Biochemist: One isoleucine stands out on this target, a DUF5666 domain-containing protein from a candidate bacterial phylum. It is a greasy side chain on a loop otherwise made of lysines, glycine and serine. What meets it?

Target sequence: MTNTDKWEKVEMAPTWDFEESSEMIGTFIITEDKVGPNESKMHTFDVEGSIFGVWGNTVLDDRLKQVQPGDKAKIVYVGLEKSEKSGREYKNFEVYRSKKIGKSDES

Starting binder, the first parent sequence: QFFFSKPDLEKLRDVIKKMFRESEFDSPEAIEEFIRFLESIIKFLEQMMKFAGPDEAEAYREVIELLKEMLKKLRKLQ

Modelled complex:
């Protein structure tokens, strides 16, 4: 039986689920500081026309320092790793950068 | 906080203004790419505005209007 009502999903800013998809490709927009009870960073990206948040951690925040607003970036979740210094587990990521949107070759 | 607060909206505004100022828009592909980027952000902000209180909604509206003015300029270049 087909539901004939049209329903639009009501949703706050969604976050990227790296467990579901380990690779995210998007255009970086901004970082929000001190988000949530742990005061984490939230990095906001445009992924194929939809806006997603990416929760930060020490590793990801550091690697995103070289990504500027408007850059295309790829974030790859590598997995849980153990710090040699503290012995604690952390989520590790790889970050790749491409050209900034709105830029073209010379005319 | 998962919302864009007023300071976050001001940061977004300033970031996009800088990107717009620094872009040369000297090819159809560059113009179209920036148009799609602005459209995505406007759509997102309009959705978030539905959940904002009156003061926050005004801040969203101001940024949305700025982005729409940028769209008008870009569409004239197409």
């Amino acid at each position: 039986m087909t539901n004939t009502d049209k329903w639009e999903k009501v949703e706050m800013a969604p976050t990227w689920d790296f467990e579901e998809s380990s690779e995210m490709i998007g255009t970086f927009i901004i970082t929000e500081d001190k988000v949530g009870p742990n005061e984490s960073k939230m990095h906001t990206f445009d992924v194929e026309g939809s806006i997603f948040g990416v929760w930060g951690n020490t590793v990801l925040d550091d690697r995103l320092k070289q990504v500027q607003p408007g850059d295309k970036a790829k974030i790859v979740y590598v997995g849980l790793e153990k710090s040699e210094k503290s012995g604690r587990e952390y989520k590790n990521f790889e970050v790749y950068r491409s050209k900034k949107i709105g830029k073209s070759d010379e005319s | 906080q998962f919302f864009f607060s007023k300071p976050d909206l001001e940061k977004l505004r300033d970031v996009i203004k800088k990107m717009f100022r620094e872009s040369e828009f000297d090819s159809p592909e560059a113009i179209e790419e920036f148009i799609r980027f602005l459209e995505s952000i406007i759509k997102f902000l309009e959705q978030m505005m539905k959940f904002a209180g009156p003061d926050e909604a005004e801040a969203y509206r101001e940024v949305i209007e700025l982005l729409k003015e940028m769209l008008k300029k870009l569409r004239k270049l197409q």

Structural biologist: That isoleucine is the target's I101, and in the starting model the binder's M19, E33 and F37 all touch it. Structures and outcomes here are computed, not measured: each effect rests on how a structure prediction model rates the interface. Whether any of these designs really binds is unknown. A candidate replaces the parent sequence only if it is predicted to bind better.

Biochemist: Start near that loop, then, with A30K/E33L on the binder's helix 2. A30 rests on the target's G102. E33 touches I101, and its side chain hydrogen-bonds to the backbone of G102. What happens?

Structural biologist: This candidate is a far poorer predicted binder, so the parent sequence stays. K30 now reaches the target's S104, while L33 has no steady contact. Leucine cannot make E33's hydrogen bond, which probably contributes, though the two changes are not separated.

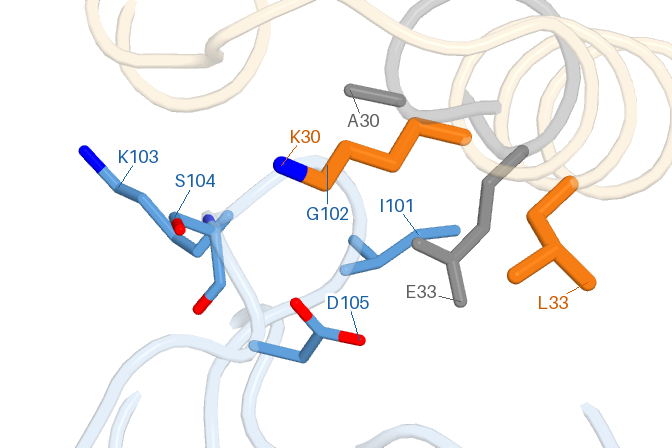
Close-up of A30K/E33L, with the old side chains in gray, the new ones in orange and the target's I101, G102, K103, S104 and D105 in blue. Throughout, dashed lines are the polar contacts of just the one model drawn; the description keeps to bonds found in a majority of the models.

Biochemist: Next is F4Y/D8K/A30E/F34V. F4, in the N-terminal loop, packs against the target's I30, E32 and T44. D8, on helix 1, sits by E32, acid beside acid. A30 rests on G102, and F34 only grazes I101 and G102.

Structural biologist: It is predicted to bind far worse, and the parent sequence is unchanged. The model finds no dependable placement for this binder, so there are no new contacts to read. D8K puts opposite charges together, which looks favorable on paper, so the contacts leave the result unexplained.

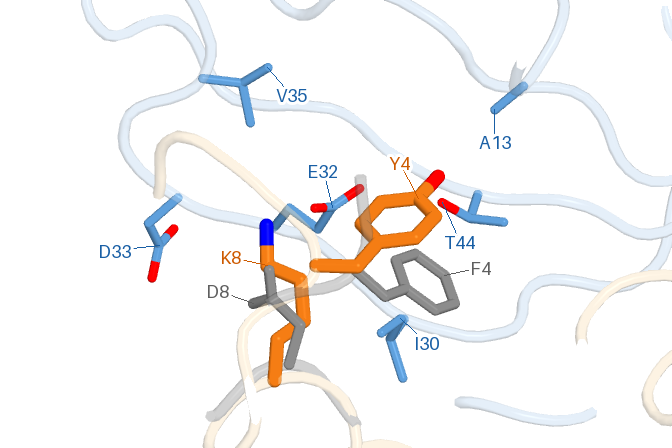
Close-up of F4Y/D8K, with the candidate laid onto the earlier design's pose and the target's A13, I30, E32, D33, V35 and T44 drawn.

Biochemist: What about F2V/M19T? F2, in the N-terminal loop, packs on the target's A13, T15 and M42. M19, on helix 1, covers P69, G70 and I101.

Structural biologist: The prediction is worse, and the parent sequence stands. V2 keeps only A13, adding a backbone-to-backbone hydrogen bond there, and T19 just brushes P69 and I101. Both new side chains are smaller, and the lost greasy contact is a likely reason.

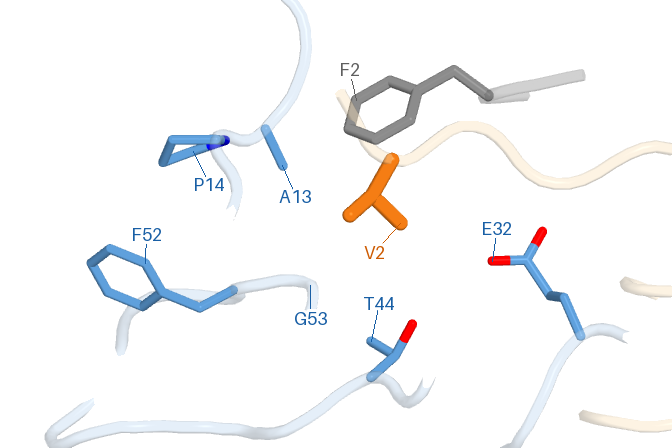
Close-up of F2V, with the old binder laid onto the new pose and the target's A13, P14, E32, T44, F52 and G53 drawn.

Biochemist: Now F3K/K11Q. F3, in the loop, packs on the target's M12. K11, on helix 1, lies against I30, and its side chain hydrogen-bonds to the backbone of T31.

Structural biologist: That makes a poorer predicted binder, and it is not carried forward. K3 still touches M12, and Q11 still touches I30, but the hydrogen bond to T31 is gone. That loss may explain the drop, though F3K cannot be ruled out.

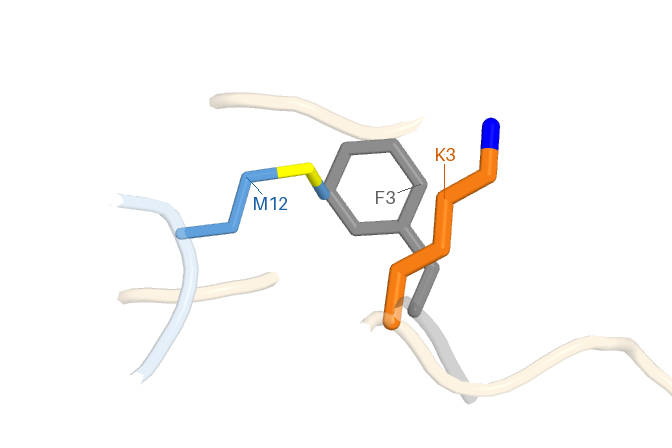
Close-up of F3K, with the target's M12 drawn.

Biochemist: Try F2R/D26N. F2 has the contacts with A13, T15 and M42, and D26, in the loop between the helices, hydrogen-bonds to the target's S104.

Structural biologist: This one is also predicted to bind worse, so the parent sequence holds. N26 keeps the bond to S104, whereas R2 swings to the target's V35 and leaves all three of F2's partners. A charged side chain probably suits that greasy patch poorly.

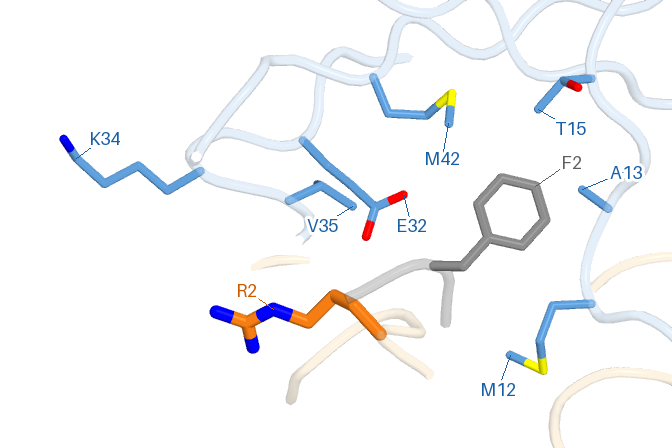
Close-up of F2R, with the target's M12, A13, T15, E32, K34, V35 and M42 drawn.

Biochemist: E33W/F44V puts an aromatic where E33 meets I101 and G102. It also trims F44, on helix 2, which packs on the target's A13 and I51.

Structural biologist: The candidate is a far poorer predicted binder, and the parent sequence remains. No reliable pose emerges, so new contacts cannot be compared. Tryptophan lacks E33's negative charge and valine is smaller than phenylalanine; either could matter.

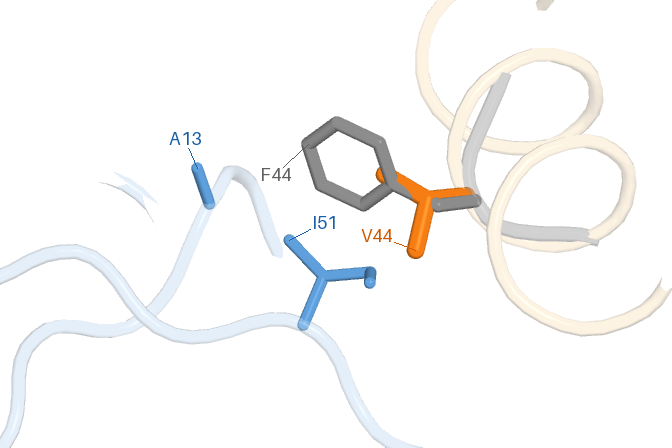
Close-up of F44V, with the candidate laid onto the earlier design's pose and the target's A13 and I51 drawn.

Biochemist: F2W/I41L keeps an aromatic at position 2. I41, on helix 2, packs on the target's I29.

Structural biologist: There is essentially no change in predicted binding, so the parent sequence is kept. W2 merely grazes M12, and L41 lightly touches I29 and I51. Elsewhere the binder's S23 and E24 gain contacts with G102, and F34 packs on I101, which may offset the losses.

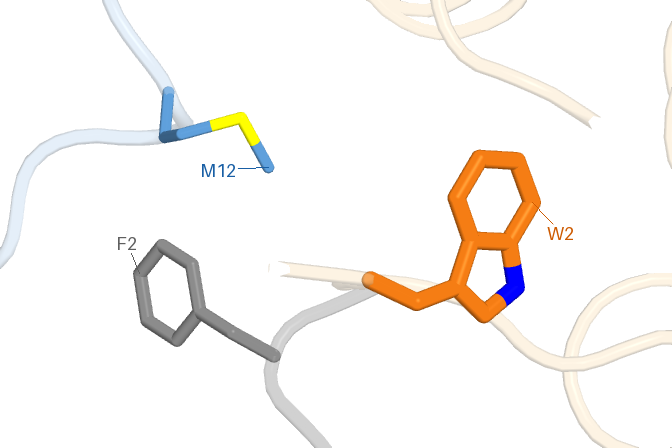
Close-up of F2W, with the old binder laid onto the new pose and the target's M12 drawn.

Biochemist: D8A/S40A swaps in two alanines. D8 is the acid beside the target's E32. S40, on helix 2, packs on G49 and hydrogen-bonds to its backbone.

Structural biologist: This is a better predicted binder and becomes the parent sequence, carrying A8 and A40. Both alanines keep their packing, on E32 and G49, though the hydrogen bond to G49 is lost. Removing the like charge near E32 is a plausible reason. D8K removed it too, but alongside three other changes.

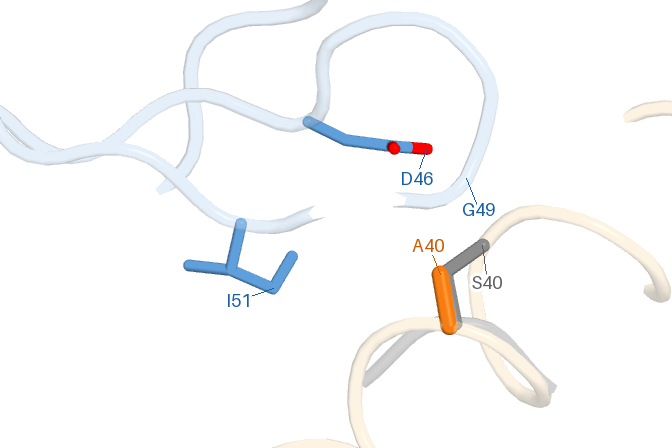
Close-up of S40A, with the target's D46, G49 and I51 drawn.

Biochemist: From that parent, consider Q1R/F4A/F44I/F51Y. Q1 packs on the target's M12 and A13 and hydrogen-bonds to M12's backbone. F4 touches I30 and T44, F44 touches A13 and I51, and F51, near the end of helix 2, touches V10 and E11.

Structural biologist: It is predicted to bind far worse, and the parent sequence stays. The model again cannot settle on a pose. F4A and F44I both remove aromatic bulk from greasy contacts, a possible cause, but four changes came together.

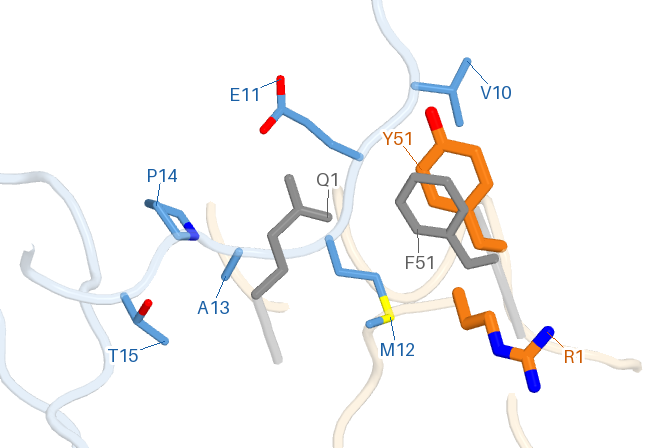
Close-up of Q1R/F51Y, with the candidate laid onto the earlier design's pose and the target's V10, E11, M12, A13, P14 and T15 drawn.

Biochemist: A8V/F34L/F37S/A40V is next. A8 packs on the target's E32, F34 on I101, and A40 on G49. F37, mid-helix 2, spans T27, I29, D46 and I101.

Structural biologist: The result is a far poorer predicted binder, with nothing carried forward. No trustworthy pose appears. Serine is small and polar where F37 fills a largely greasy site, so F37S is a reasonable suspect, not a proven one.

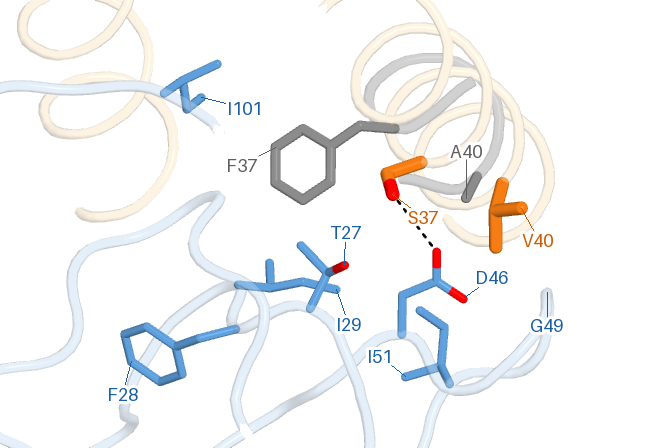
Close-up of F37S/A40V, with the target's T27, F28, I29, D46, G49, I51 and I101 drawn.

Biochemist: Then Q1R/S5Q/F37H/A40L. Q1, F37 and A40 have the contacts already described, and S5, in the loop, hydrogen-bonds to the target's E32.

Structural biologist: Predicted binding is far worse, and the parent sequence is retained. Yet H37 keeps all of F37's contacts and adds a hydrogen bond to D46. L40 spreads over D46, G49, S50 and I51, R1 keeps only M12, and Q5 bonds to E32 through its backbone. More contact is not better here; crowding by the larger L40 is one possible reason.

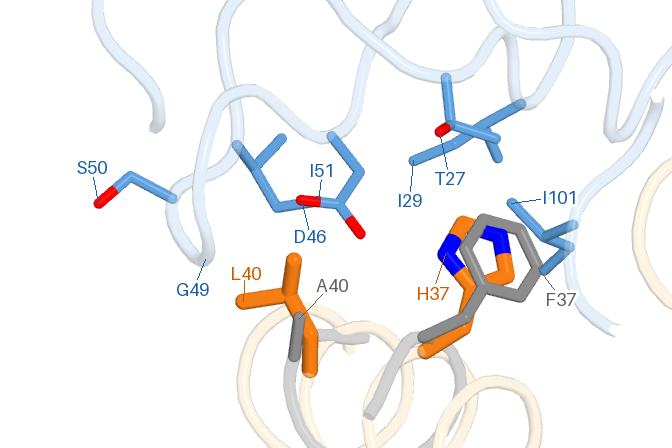
Close-up of F37H/A40L, with the target's T27, I29, D46, G49, S50, I51 and I101 drawn.

Biochemist: Q1N/D14G/V15I/F51I mixes both helices and the loop. Q1 meets M12 and A13, V15 packs on the target's I30 and P69, F51 meets V10 and E11, and D14, on helix 1, has no steady contact.

Structural biologist: The candidate is predicted to bind about as well as its parent, which stays in place. N1 still packs on M12 and A13 but loses the hydrogen bond, I15 keeps both partners, and I51 shifts to M12. These similar greasy side chains seem tolerated.

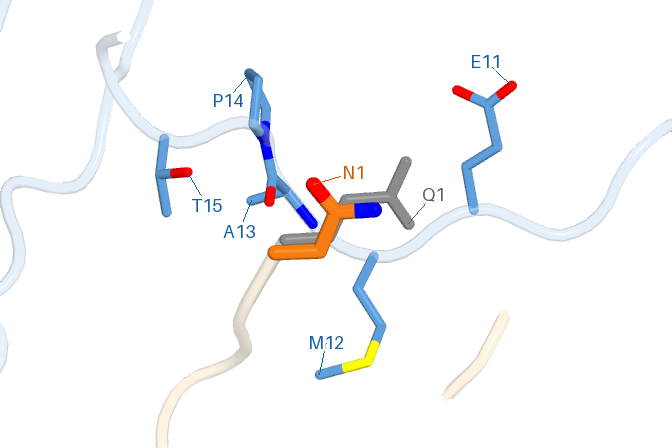
Close-up of Q1N, with the target's E11, M12, A13, P14 and T15 drawn.

Biochemist: Q1S/F3Y/M19L/F51I also works along the binder's edges. Q1 and F3 meet M12, M19 covers P69, G70 and I101, and F51 sits on V10 and E11.

Structural biologist: This is a better predicted binder, and all four changes enter the parent sequence. S1 packs on M12 and makes a backbone hydrogen bond to T15. Y3 only skims M12 and E32, L19 packs on P69, G70 and K100, and I51 on V10 and M12. I51's greasy contact with M12 may help, but no single change can be credited.

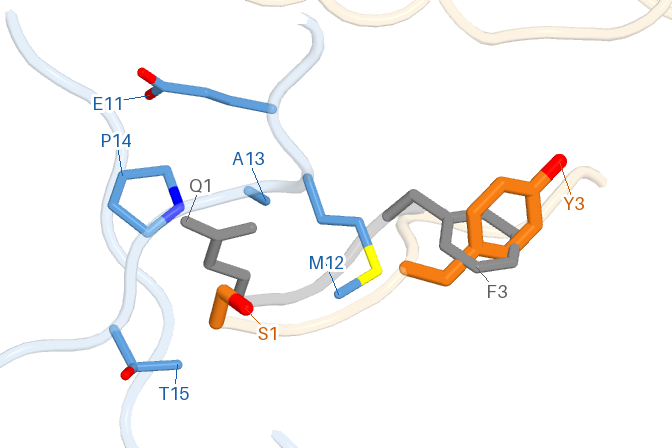
Close-up of Q1S/F3Y, with the target's E11, M12, A13, P14 and T15 drawn.

Biochemist: With that parent, V15A/L19V/F25M/F37Y. V15 touches I30 and P69, L19 touches P69, G70 and K100, and F37 has its four partners. F25, between the helices, bonds backbone to backbone with the target's G102.

Structural biologist: It is a poorer predicted binder, so the parent sequence stands. Y37 keeps F37's packing and gains hydrogen bonds to the backbone of F28 and G70, and M25 keeps its bond. A15 and V19, however, touch only P69. Their smaller size is the likelier weakness.

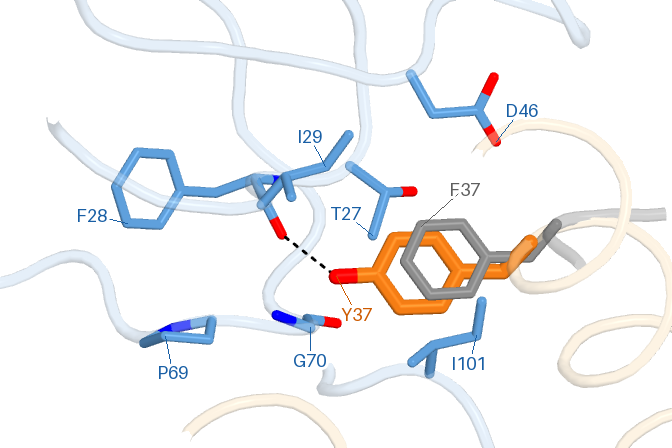
Close-up of F37Y, with the target's T27, F28, I29, D46, P69, G70 and I101 drawn.

Biochemist: F2V/E33L revisits two positions. In this parent, F2 packs on A13, T15, M42 and G53 and shares a backbone-to-backbone bond with A13. E33 now has a salt bridge with the target's K99, besides its contacts with I101 and G102.

Structural biologist: Predicted binding is worse, and neither change is kept. V2 barely meets M12, and L33 barely meets I101. Leucine has no charge to pair with K99, which fits the drop, as does the shrunken side chain at position 2.

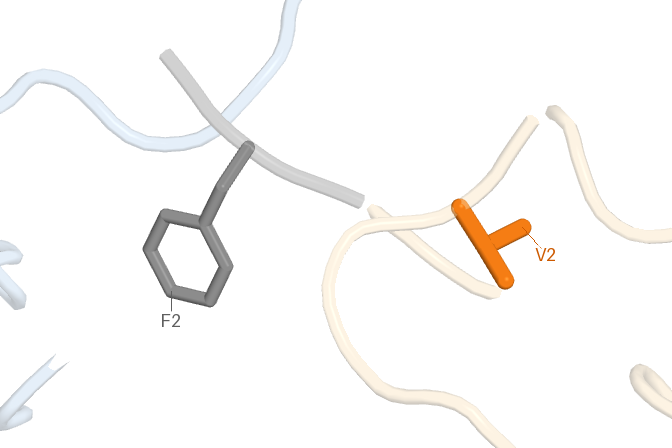
Close-up of F2V, with the old binder laid onto the new pose and no target residue close enough to be drawn.

Biochemist: Y3Q/F25A/S27N/F44W next. Y3 skims M12 and E32, F25 has its backbone bond to G102, S27 grazes S104, and F44 packs on A13 and I51.

Structural biologist: This candidate is predicted to bind worse, leaving the parent sequence as it was. W44 keeps both partners and adds T44, and Q3 packs on M12. A25 loses its contact, although E24 forms a similar bond to G102. The contacts offer no clear reason.

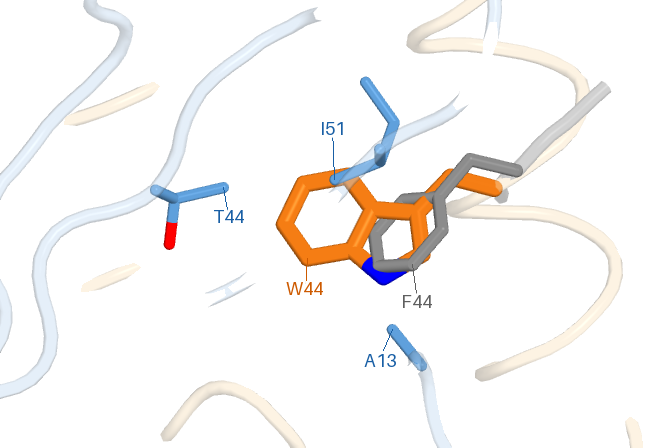
Close-up of F44W, with the target's A13, T44 and I51 drawn.

Biochemist: And V15I/S23K/A40I/I51T? V15 packs on I30 and P69, S23, between the helices, on G102, A40 on G49, and I51 on V10 and M12.

Structural biologist: It is a far poorer predicted binder, and the parent sequence does not move. I15 holds its contacts, K23 barely touches G102, and T51 drops M12. I40 extends to D46 and I51, so, as with A40L, added bulk brings more contact without a better prediction. Crowding is again a possibility.

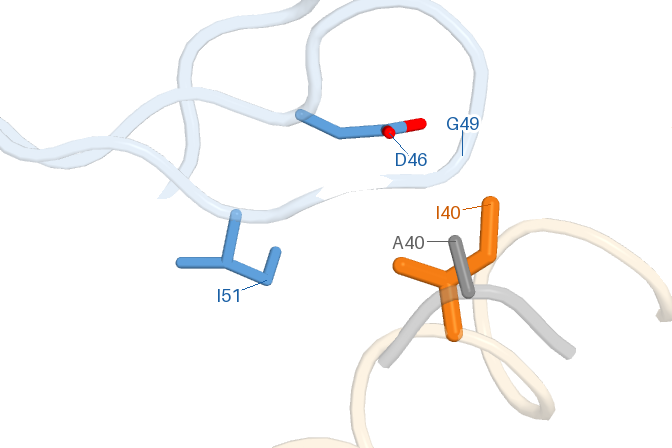
Close-up of A40I, with the target's D46, G49 and I51 drawn.

Biochemist: Consider F2L/K11L/D26E/F37L. F2 and F37 have the contacts given above, K11 packs on I30 and bonds to T31's backbone, and D26 just touches S104.

Structural biologist: Predicted binding is far worse, and the parent sequence stays. The binder sits differently on the target: L2 grazes G70 and K72, L11 packs on T44 and I51, and E26 and L37 hold nothing steady. Losing two aromatics and K11's hydrogen bond could each contribute.

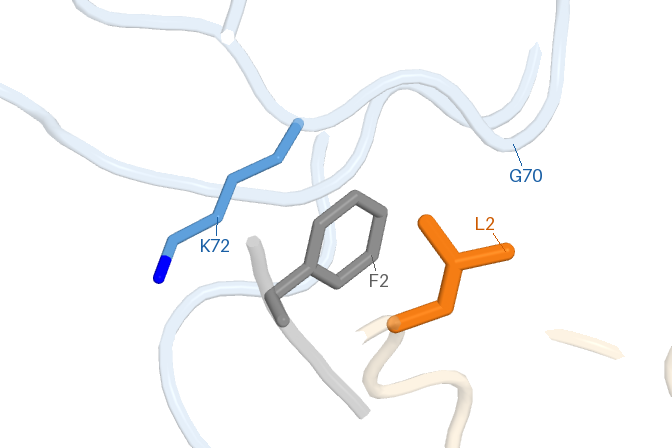
Close-up of F2L, with the old binder laid onto the new pose and the target's G70 and K72 drawn.

Biochemist: So which design stands as the overall best?

Structural biologist: The current parent sequence, with Q1S/F3Y/D8A/M19L/S40A/F51I relative to the start. It is a far better predicted binder than the starting design, and its modelled interface is confident.

Best design: SFYFSKPALEKLRDVIKKLFRESEFDSPEAIEEFIRFLEAIIKFLEQMMKIAGPDEAEAYREVIELLKEMLKKLRKLQ

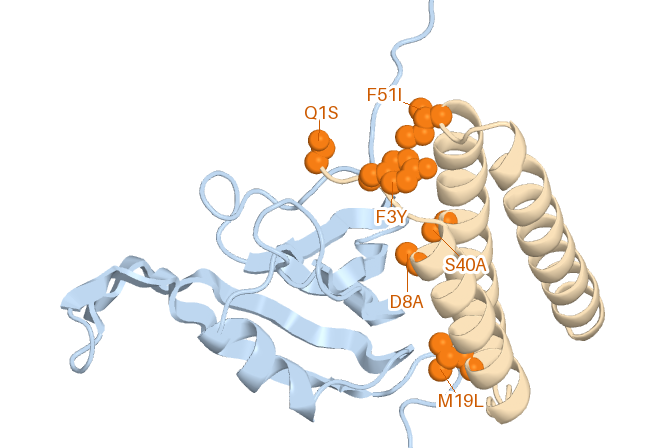
The whole final complex, with the target in pale blue, the binder in pale orange and the side chains that differ from the start shown as orange spheres.

Biochemist: What does this target want from a binder?

Structural biologist: The predictions favor a greasy core with a few well-placed polar contacts. At position 37, phenylalanine is favored against T27, I29, D46 and I101; serine, histidine, tyrosine and leucine all appear in poorer candidates, even when they add hydrogen bonds. Phenylalanine at 44 also looks best kept, facing A13 and I51. Position 2 favors an aromatic: tryptophan is tolerated, while valine, leucine and arginine come with losses.

E33 suits K99 and the backbone of G102, and K11 suits the backbone of T31; no replacement tried at either helps. Near E32, alanine at 8 is preferable to an acid. Position 40, against G49, favors alanine, and valine, leucine and isoleucine there all accompany large losses. Leucine at 19 and isoleucine at 51 fit their greasy neighbors, while smaller or more polar choices there look risky. Most changes came in groups, so these are leanings for single positions, not proofs.